Engineer: The landmark of this site is a tryptophan on one of the target's helices, with both greasy and charged neighbours around it. The target is the single-stranded DNA-binding protein from Campylobacter sp., possibly just one domain of it, and the binder is a nanobody. Numbering runs sequentially along each chain as shown.
Target sequence: MNIVILKGRLTRDSEIKEFQGGGKVLNNALALSRVWYDQDRNKHEETDFVDIKANFVDIKANNGVADFIAKWFKKGDGISIEGRLKQESWHDKETGANRSRIVVLVENAFLS
Starting binder sequence: QVQLQESGGGLVQAGGSLRLSCAASGITISDLPAAWYRQTPGKQRERIAIIFRDGGTTYVDSVKGRFTISRDDAKNTMYLQMNSLIPEDTAVYYCNLLRQERLSITEFWGRGTQVTVSS

Structure prediction before any mutation:
């Protein structure tokens, strides 16, 4: 089972890349916010202190899902997604190294 | 039958303030993302502010810090508080609700209210 459900904000306005044959791809990222307490020696400051650490998750969408996201969501908008993790791998021609990244392949998107 | 009605527009001097209202009937504002758009002659409507169901908001840069979107669920009404108005804010202002199904959105629009900012 490979299911990812995320709620975050888009980090930029989406751009669609079109391929010959009609395929469409969108690449963007979600900013995920979380709250945690720092337990260092400044306990009064840390107890009253709520720090938000943003984590970024790369997202990818194809075809109709890409069109939907690009049309209805702008940079900074809240978005909820359902999808799956996908590892993308390639060979770096300049260095000869194998490279990879993890993305969420988006299957559904919802206005928050 | 869904109806949205904007009010509160008018003429105001630069530096002034206005509060726009959007009253809804036939639909519950708090169940949906709600937005304010504006349009100047010869240009497309632009979304300037949106409030999501969870209360989160997004603004375009040109109005950040000056405009505030809000809603009153008991009155089924959305608001736009507009402060520090400048002549470039002159436009027709529209309220908008978005009802989403899977990968599909239905838009509901008001008729608009004119805001004119004089120097």
């Amino acid at each position: 089972m490979n299911i990812v459900i995320l709620k975050g904000r888009l980090t930029r306005d989406s751009e669609i890349k079109e391929f010959q044959g009609g395929g469409k791809v969108l690449n963007n990222a979600l900013a995920l916010s979380r709250v945690w307490y720092d337990q260092d020696r400044n306990k009064h400051e840390e107890t009253d202190f709520v720090d938000i650490k943003a984590n970024f998750v790369d997202i990818k969408a194809n075809n109709g899902v890409a069109d939907f996201i690009a049309k209805w969501f702008k940079k900074g908008d809240g978005i909820s997604i359902e999808g799956r993790l996908k590892q993308e791998s390639w060979h770096d021609k300049e260095t000869g190294a194998n490279r990879s990244r993890i993305v969420v392949l988006v299957e559904n998107a919802f206005l928050s | 039958q869904v109806q949205l009605q904007e009010s509160g527009g008018g003429l105001v001097q630069a530096g002034g303030s206005l509060r726009l209202s959007c009253a809804a009937s036939g639909i519950t504002i708090s169940d949906l993302p709600a937005a304010w758009y504006r349009q100047t002659p010869g240009k497309q409507r632009e979304r300037i502010a949106i409030i999501f169901r969870d209360g989160g908001t997004t603004y375009v840069d040109s109005v950040k810090g000056r405009f505030t979107i809000s809603r009153d669920d008991a009155k089924n009404t959305m608001y736009l508080q507009m402060n520090s108005l400048i002549p470039e804010d002159t436009a027709v202002y529209y309220c908008n609700l978005l009802r989403q199904e899977r990968l599909s959105i239905t838009e509901f629009w008001g008729r608009g209210t004119q805001v004119t900012v004089s120097s």
What surrounds that tryptophan, and how does the starting binder meet it?

Analyst: It is Trp72. With the target's Phe68 and Leu111 it offers a greasy surface, which the binder covers mainly with CDR3: Leu98, Leu103 and Ile105. CDR2 and the framework meet a more polar area, where the binder's Asp54 pairs with the target's Lys7 and the binder's Arg47 with the target's Asp77. One caution covers everything here: the complexes are models, and the binding outcomes are predicted from them, not measured.

Engineer: The first round is p.Leu103Asn, in CDR3. The old leucine rests against the target's Phe68. Is binding predicted to be better after this substitution, or not?

Analyst: Not better; it is predicted to be far worse, so the starting design remains the best design so far. The model gives Asn103 no dependable position. A likely reason is that a polar amide is a poor partner for an aromatic ring that leucine covers well.

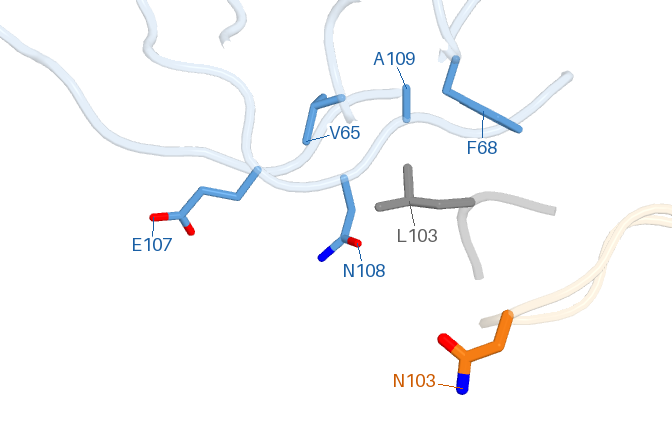
Close-up of p.Leu103Asn laid onto the earlier design's pose, with the old side chain in gray, the new one in orange and the target's Val65, Phe68, Glu107, Asn108 and Ala109 in blue. In every panel, a dashed line is a polar contact in that particular model; the description keeps to bonds found in a majority of the models.

Engineer: Next is p.Phe52Tyr in CDR2. Phe52 lies against the target's Asp77 and Ser112. How is this variant expected to fare against the target, compared with the best design so far?

Analyst: About equally, by the prediction, and the substitution is not carried forward. Tyr52 still touches Ser112, shifts from Asp77 to Gly78, and its side chain hydrogen-bonds to the backbone of Gly78. The ring is kept and the new polar contact seems to add little overall.

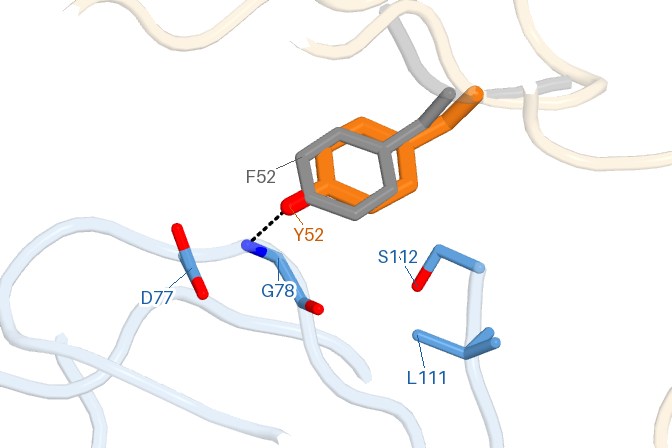
Close-up of p.Phe52Tyr with the target's Asp77, Gly78, Leu111 and Ser112.

Engineer: Now p.Ser104Phe, in CDR3. Ser104 makes only slight contact with the target's Phe68. Does the substitution give the binder better predicted affinity than the best design so far has?

Analyst: No, much poorer predicted affinity, and the best design so far is unchanged. Phe104 cannot be placed reliably. Size is the probable problem: a large ring replaces a very small side chain in a loop that already lies close to the target.

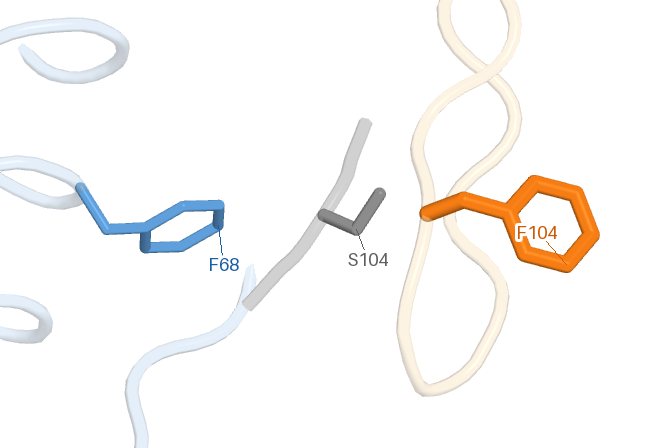
Close-up of p.Ser104Phe laid onto the earlier design's pose, with the target's Phe68.

Engineer: The next substitution is p.Leu98Asp, also in CDR3. Leu98 sits against the target's Leu111. Does the variant gain or lose predicted affinity?

Analyst: It loses a great deal of predicted affinity, and Leu98 stays. No trustworthy position emerges for Asp98. The inference is simple: a negative charge replaces a greasy side chain where the target also presents a greasy one.

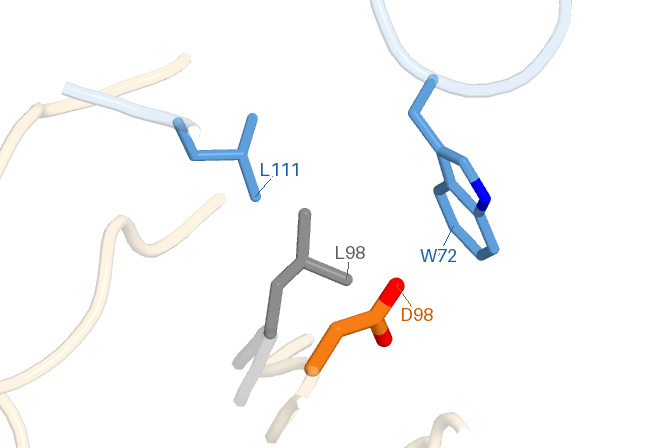
Close-up of p.Leu98Asp laid onto the earlier design's pose, with the target's Trp72 and Leu111.

Engineer: This round pairs p.Arg53Leu in CDR2 with p.Ser104Ile in CDR3. Arg53 lies on the target's Ser112 and shares a backbone-to-backbone hydrogen bond with it; Ser104 just grazes Phe68. Would you class the pair as affinity-enhancing, affinity-reducing or neutral?

Analyst: Affinity-reducing, by the prediction, and the pair is dropped. Leu53 keeps both of the old contacts with Ser112, while Ile104 finds no steady partner on the target. Elsewhere the binder's Leu98 gains contact with Trp72 and its Leu103 with Val65, so the listed contacts do not explain the loss. Nor can it be assigned to either substitution.

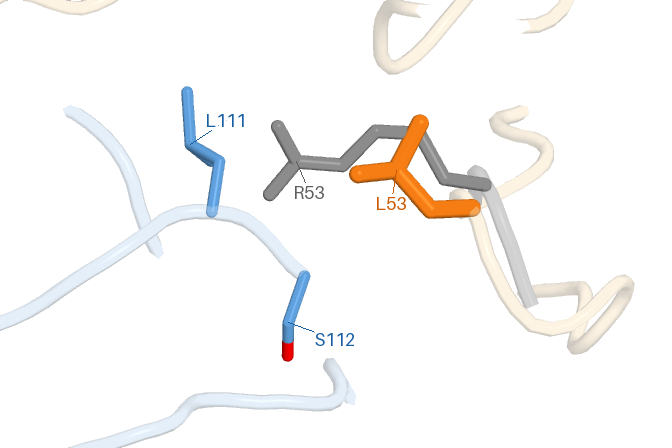
Close-up of p.Arg53Leu with the target's Leu111 and Ser112.

Engineer: Two CDR2 substitutions come together here, p.Phe52Leu and p.Asp54Pro. Phe52 touches the target's Asp77 and Ser112, and Asp54 forms a salt bridge with Lys7. Is the binder predicted to bind the target better with them?

Analyst: No, far worse, and both are left out. Neither new side chain has a confident placement. Proline has no charge to offer Lys7, which probably hurts, but the round cannot show how much of the loss belongs to Leu52.

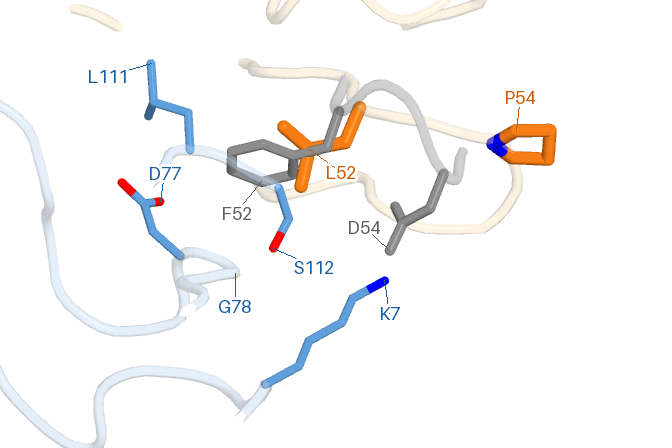
Close-up of p.Phe52Leu and p.Asp54Pro laid onto the earlier design's pose, with the target's Lys7, Asp77, Gly78, Leu111 and Ser112.

Engineer: Back in CDR3, the substitution is p.Arg102Tyr. Arg102 hydrogen-bonds to the target's Asn108. Is predicted binding better afterwards, or not?

Analyst: Not; it is predicted to be worse, and Arg102 is retained. Tyr102 has no well-defined position in the model. Tyrosine can also hydrogen-bond, so the likelier issue is that its bulky ring does not fit where the flexible arginine did.

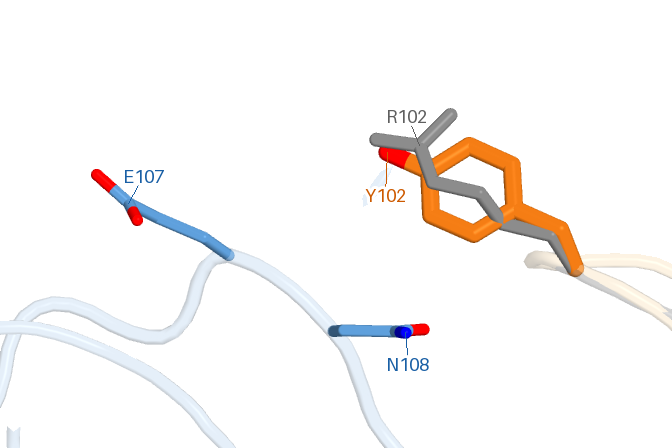
Close-up of p.Arg102Tyr with the target's Glu107 and Asn108.

Engineer: Position 103 again, this time p.Leu103Pro. The old leucine still lies on the target's Phe68. How does the model expect this variant to compare with the best design so far?

Analyst: It is expected to fare far worse, so Leu103 remains. Pro103 has no reliable position. Proline is greasy too, but it is rigid and shorter than leucine, and probably both restrains the loop and covers Phe68 less well.

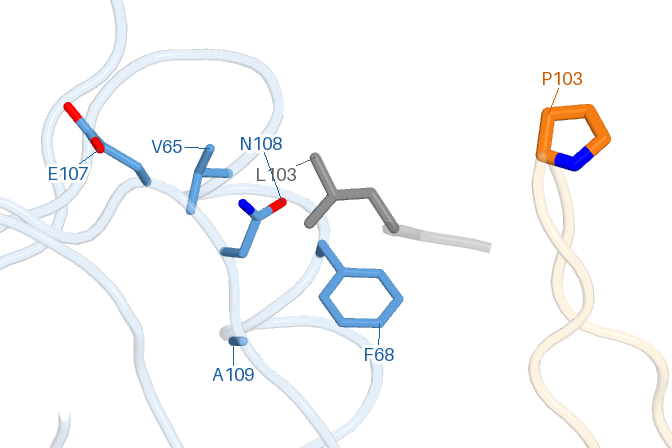
Close-up of p.Leu103Pro laid onto the earlier design's pose, with the target's Val65, Phe68, Glu107, Asn108 and Ala109.

Engineer: This round joins p.Pro33Ala in CDR1 with p.Arg53Ile in CDR2. Pro33 rests on the target's Leu111; Arg53 touches Ser112 and shares the backbone hydrogen bond with it. Does the pair give better predicted affinity than the best design so far has?

Analyst: Yes, better predicted affinity, and both substitutions are carried forward into a new best design. Ala33 now only skims Leu111, and Ile53 still covers Ser112 but without the backbone hydrogen bond. Leu98 gains contact with Trp72. That extra greasy contact may help, though the pair cannot be separated into individual contributions.

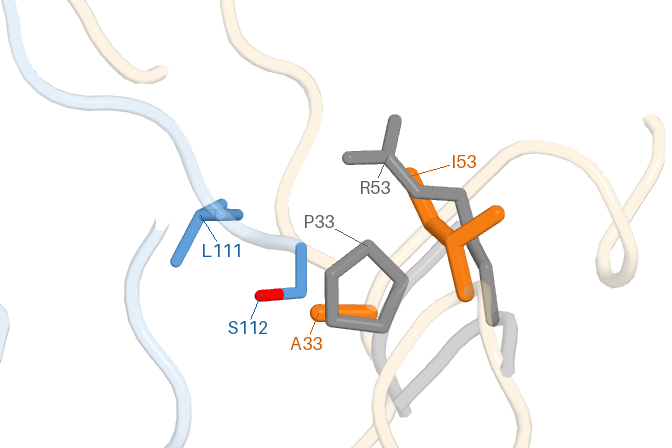
Close-up of p.Arg53Ile and p.Pro33Ala with the target's Leu111 and Ser112.

Engineer: From that design, the round combines p.Ala33Tyr and p.Leu98Tyr. Ala33 lightly touches the target's Leu111, while Leu98 lies on both Trp72 and Leu111. Does the variant gain or lose predicted affinity?

Analyst: It loses much of it, and the best design so far keeps Ala33 and Leu98. The model settles on no position for either tyrosine. Two bulky rings near Leu111 may crowd the contact, but the blame cannot be divided between them.

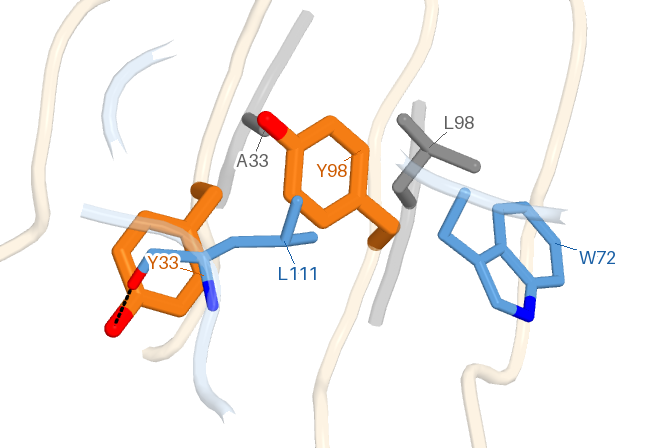
Close-up of p.Leu98Tyr and p.Ala33Tyr with the target's Trp72 and Leu111.

Engineer: Here p.Ile50Leu in CDR2 comes with p.Arg102Val in CDR3. Ile50 has marginal contact with the target's Asp77; in the current best, Arg102 only brushes Phe68, Asn108 and Ala109. Enhancing, reducing or neutral for affinity?

Analyst: Strongly affinity-reducing, as predicted, and neither is kept. Both new side chains are poorly resolved in the model. Valine is shorter and lacks arginine's charge, a plausible cost, but the leucine at 50 may matter as well.

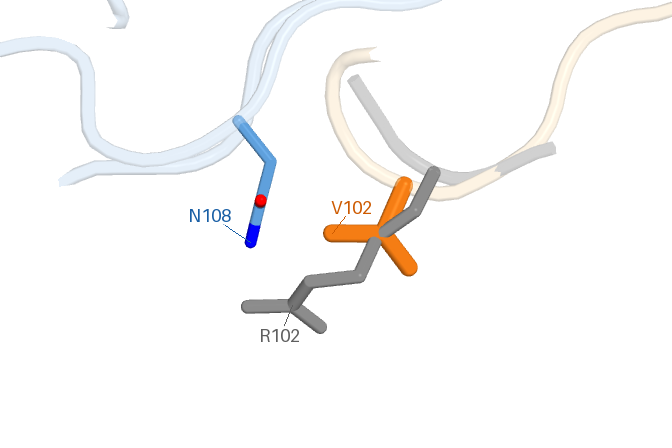
Close-up of p.Arg102Val with the target's Asn108.

Engineer: Next come p.Ile50Val and p.Leu103Ile together. Ile50 again only just reaches the target's Asp77, and Leu103 covers Phe68. Does the binder bind better with them, according to the prediction?

Analyst: No, far worse, and the best design so far stands. Neither replacement has a dependable position. Isoleucine is as greasy as leucine but branches differently, so shape may matter at 103; with valine at 50 in the same variant, that remains tentative.

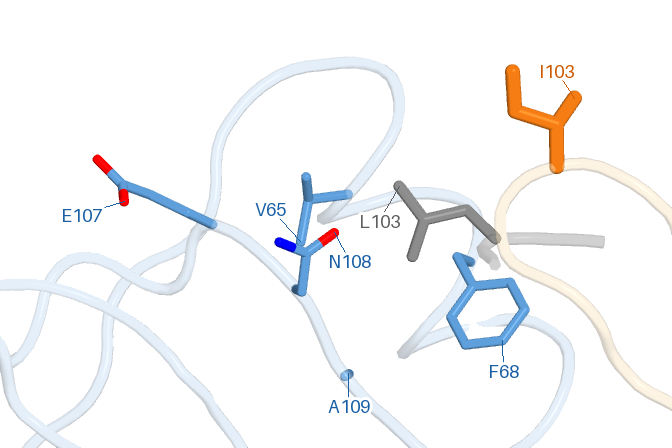
Close-up of p.Leu103Ile laid onto the earlier design's pose, with the target's Val65, Phe68, Glu107, Asn108 and Ala109.

Engineer: One substitution this time, p.Leu103Glu, replacing the leucine that lies against the target's Phe68. Is binding predicted to improve, or not?

Analyst: It is not; the prediction is far worse, and Leu103 is kept. Glu103 is left without a credible position. A negative charge likely sits badly against the greasy face of Phe68.

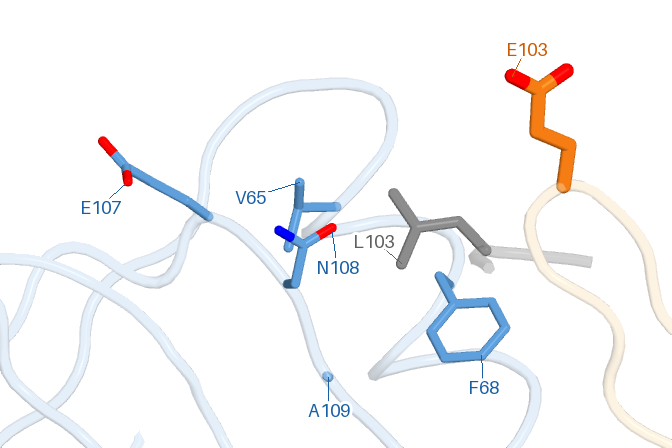
Close-up of p.Leu103Glu laid onto the earlier design's pose, with the target's Val65, Phe68, Glu107, Asn108 and Ala109.

Engineer: Now p.Phe52Leu by itself, in CDR2. In the current best, Phe52 lies against the target's Asp77. How should this variant fare by comparison?

Analyst: Far worse, by the prediction, so Phe52 stays. Leu52 moves onto the target's Leu111 and Ser112, and Arg102 gains a side-chain hydrogen bond to the backbone of the target's Glu107. Against that, Arg47 loses its contact with Lys74, Ile53 its contact with Ser112, and Thr57 its backbone hydrogen bond to Arg9. The smaller, ringless side chain probably fails to hold CDR2 in place.

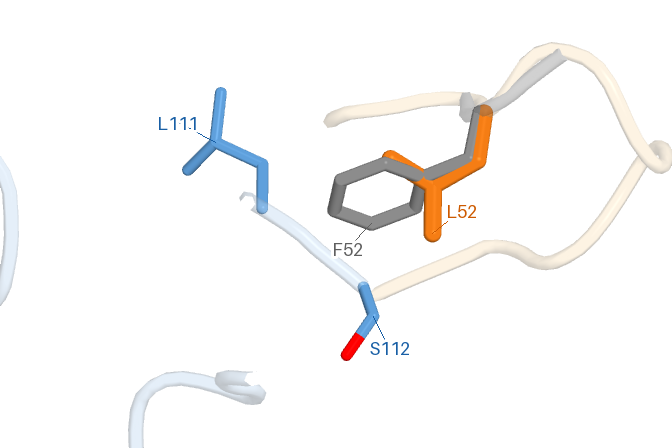
Close-up of p.Phe52Leu, with the old binder laid onto the new pose and the target's Leu111 and Ser112 drawn.

Engineer: The next substitution is p.Thr58Ile, at the end of CDR2. The Thr58 side chain hydrogen-bonds to the backbone of the target's Gly76 and also to Asp77. Does isoleucine give better predicted affinity?

Analyst: No, much poorer, and Thr58 is retained. Ile58 touches Gly76 but makes neither hydrogen bond. Phe52 gains contact with Gly78, while Arg47 loses Lys74, Thr57 its backbone hydrogen bond to Arg9, and Leu98 its contact with Trp72. The likely reason is that a purely greasy side chain cannot satisfy this polar spot.

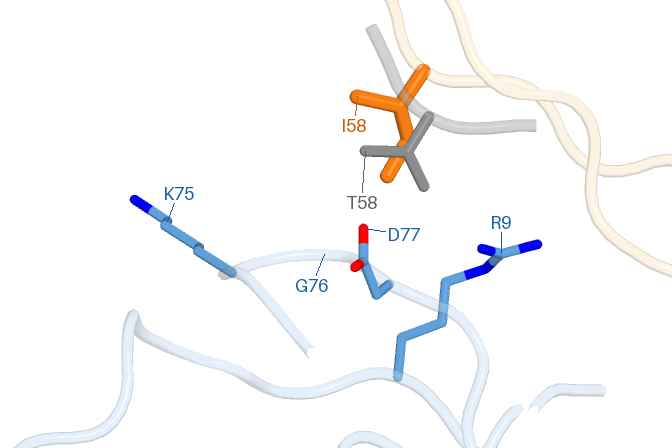
Close-up of p.Thr58Ile with the target's Arg9, Lys75, Gly76 and Asp77.

Engineer: This round has p.Ile53Leu in CDR2 and p.Ile105Phe in CDR3. Ile53 covers the target's Ser112, and Ile105 sits among Phe68, Trp72 and Leu111. Is predicted affinity gained or lost?

Analyst: Lost, and by a wide margin, so both isoleucines stay. The model is unsure where either new side chain goes. Phenylalanine may be too large for the space Ile105 fills between those three residues, though the change at 53 could contribute.

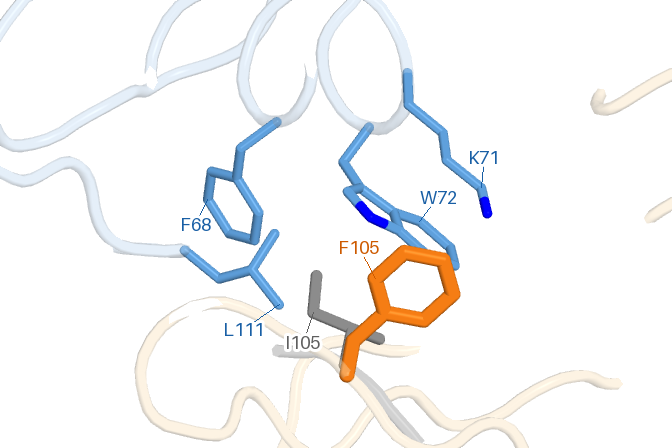
Close-up of p.Ile105Phe laid onto the earlier design's pose, with the target's Phe68, Lys71, Trp72 and Leu111.

Engineer: Position 58 returns with p.Thr58Asn. The threonine's side chain hydrogen-bonds to Asp77 and to the backbone of Gly76, both on the target. How would you classify this one?

Analyst: Affinity-enhancing, by the prediction, and it is carried forward, giving a new best design. Asn58 keeps the hydrogen bond to Asp77, adds one from its side chain to the backbone of Lys75, and rests on Gly76. Asparagine is polar and a little longer than threonine, which probably suits this stretch of the target.

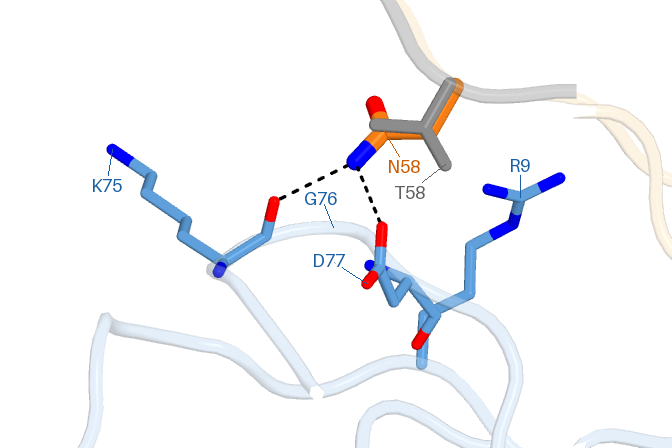
Close-up of p.Thr58Asn with the target's Arg9, Lys75, Gly76 and Asp77.

Engineer: From there, the substitution is p.Phe52Asn. Phe52 contacts the target's Asp77. Does the model predict better binding with asparagine?

Analyst: No, about the same, and Phe52 is kept. Asn52 touches Ser112 instead of Asp77, and Arg102 regains a hydrogen bond to Asn108. Those changes may offset the lost ring, so an aromatic side chain does not look essential here.

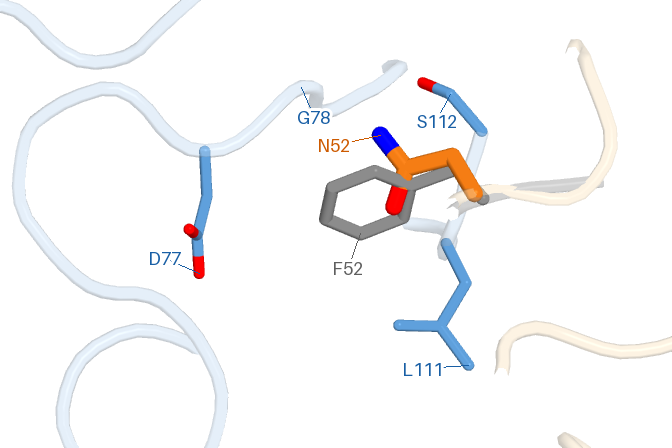
Close-up of p.Phe52Asn with the target's Asp77, Gly78, Leu111 and Ser112.

Engineer: Which design is the overall best, then?

Analyst: The one carrying p.Pro33Ala, p.Arg53Ile and p.Thr58Asn. It is predicted to bind far better than the starting design, and the model is moderately confident in its interface.
Final binder sequence: QVQLQESGGGLVQAGGSLRLSCAASGITISDLAAAWYRQTPGKQRERIAIIFIDGGTNYVDSVKGRFTISRDDAKNTMYLQMNSLIPEDTAVYYCNLLRQERLSITEFWGRGTQVTVSS

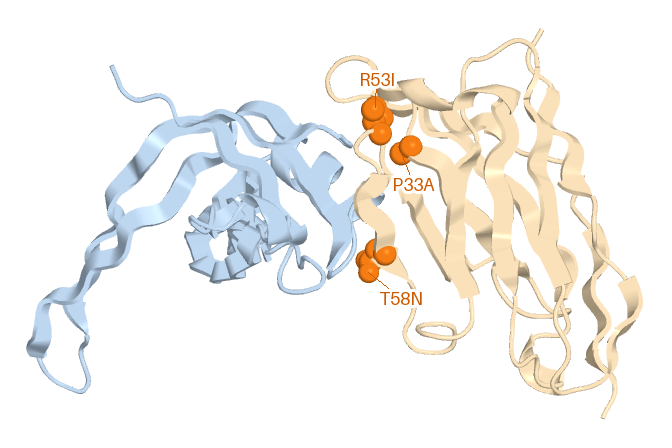
The whole final complex, with the target in pale blue, the binder in pale orange and the side chains that differ from the start as orange spheres.

Engineer: What does this target want from a binder?

Analyst: The predictions favor a greasy CDR3 against Phe68, Trp72 and Leu111. Leucine is the clearest need at 103: asparagine, proline and glutamate each fail there alone, and isoleucine fails alongside a change at 50. Leucine also suits 98, where aspartate is costly; tyrosine was tried only with Tyr33. Isoleucine at 105 touches all three target residues, and the case against phenylalanine there is shared with a change at 53. Position 104 is best left small, since phenylalanine is harmful and isoleucine appears only in a losing pair. Arginine at 102 is preferred to tyrosine, and less certainly to valine.

Engineer: And on the polar side?

Analyst: Position 58 wants a polar side chain that can hydrogen-bond around Lys75, Gly76 and Asp77: asparagine is favored over threonine, and isoleucine is to be avoided. Position 52 accepts phenylalanine, tyrosine or asparagine, but not leucine. Alanine at 33 and isoleucine at 53 are favored as a pair, with their separate shares unknown. Asp54 facing Lys7 and Arg47 facing Asp77 are charge pairs worth keeping; proline at 54 was tested only with Leu52, and Arg47 was never changed, so that last advice rests on the modelled contacts alone.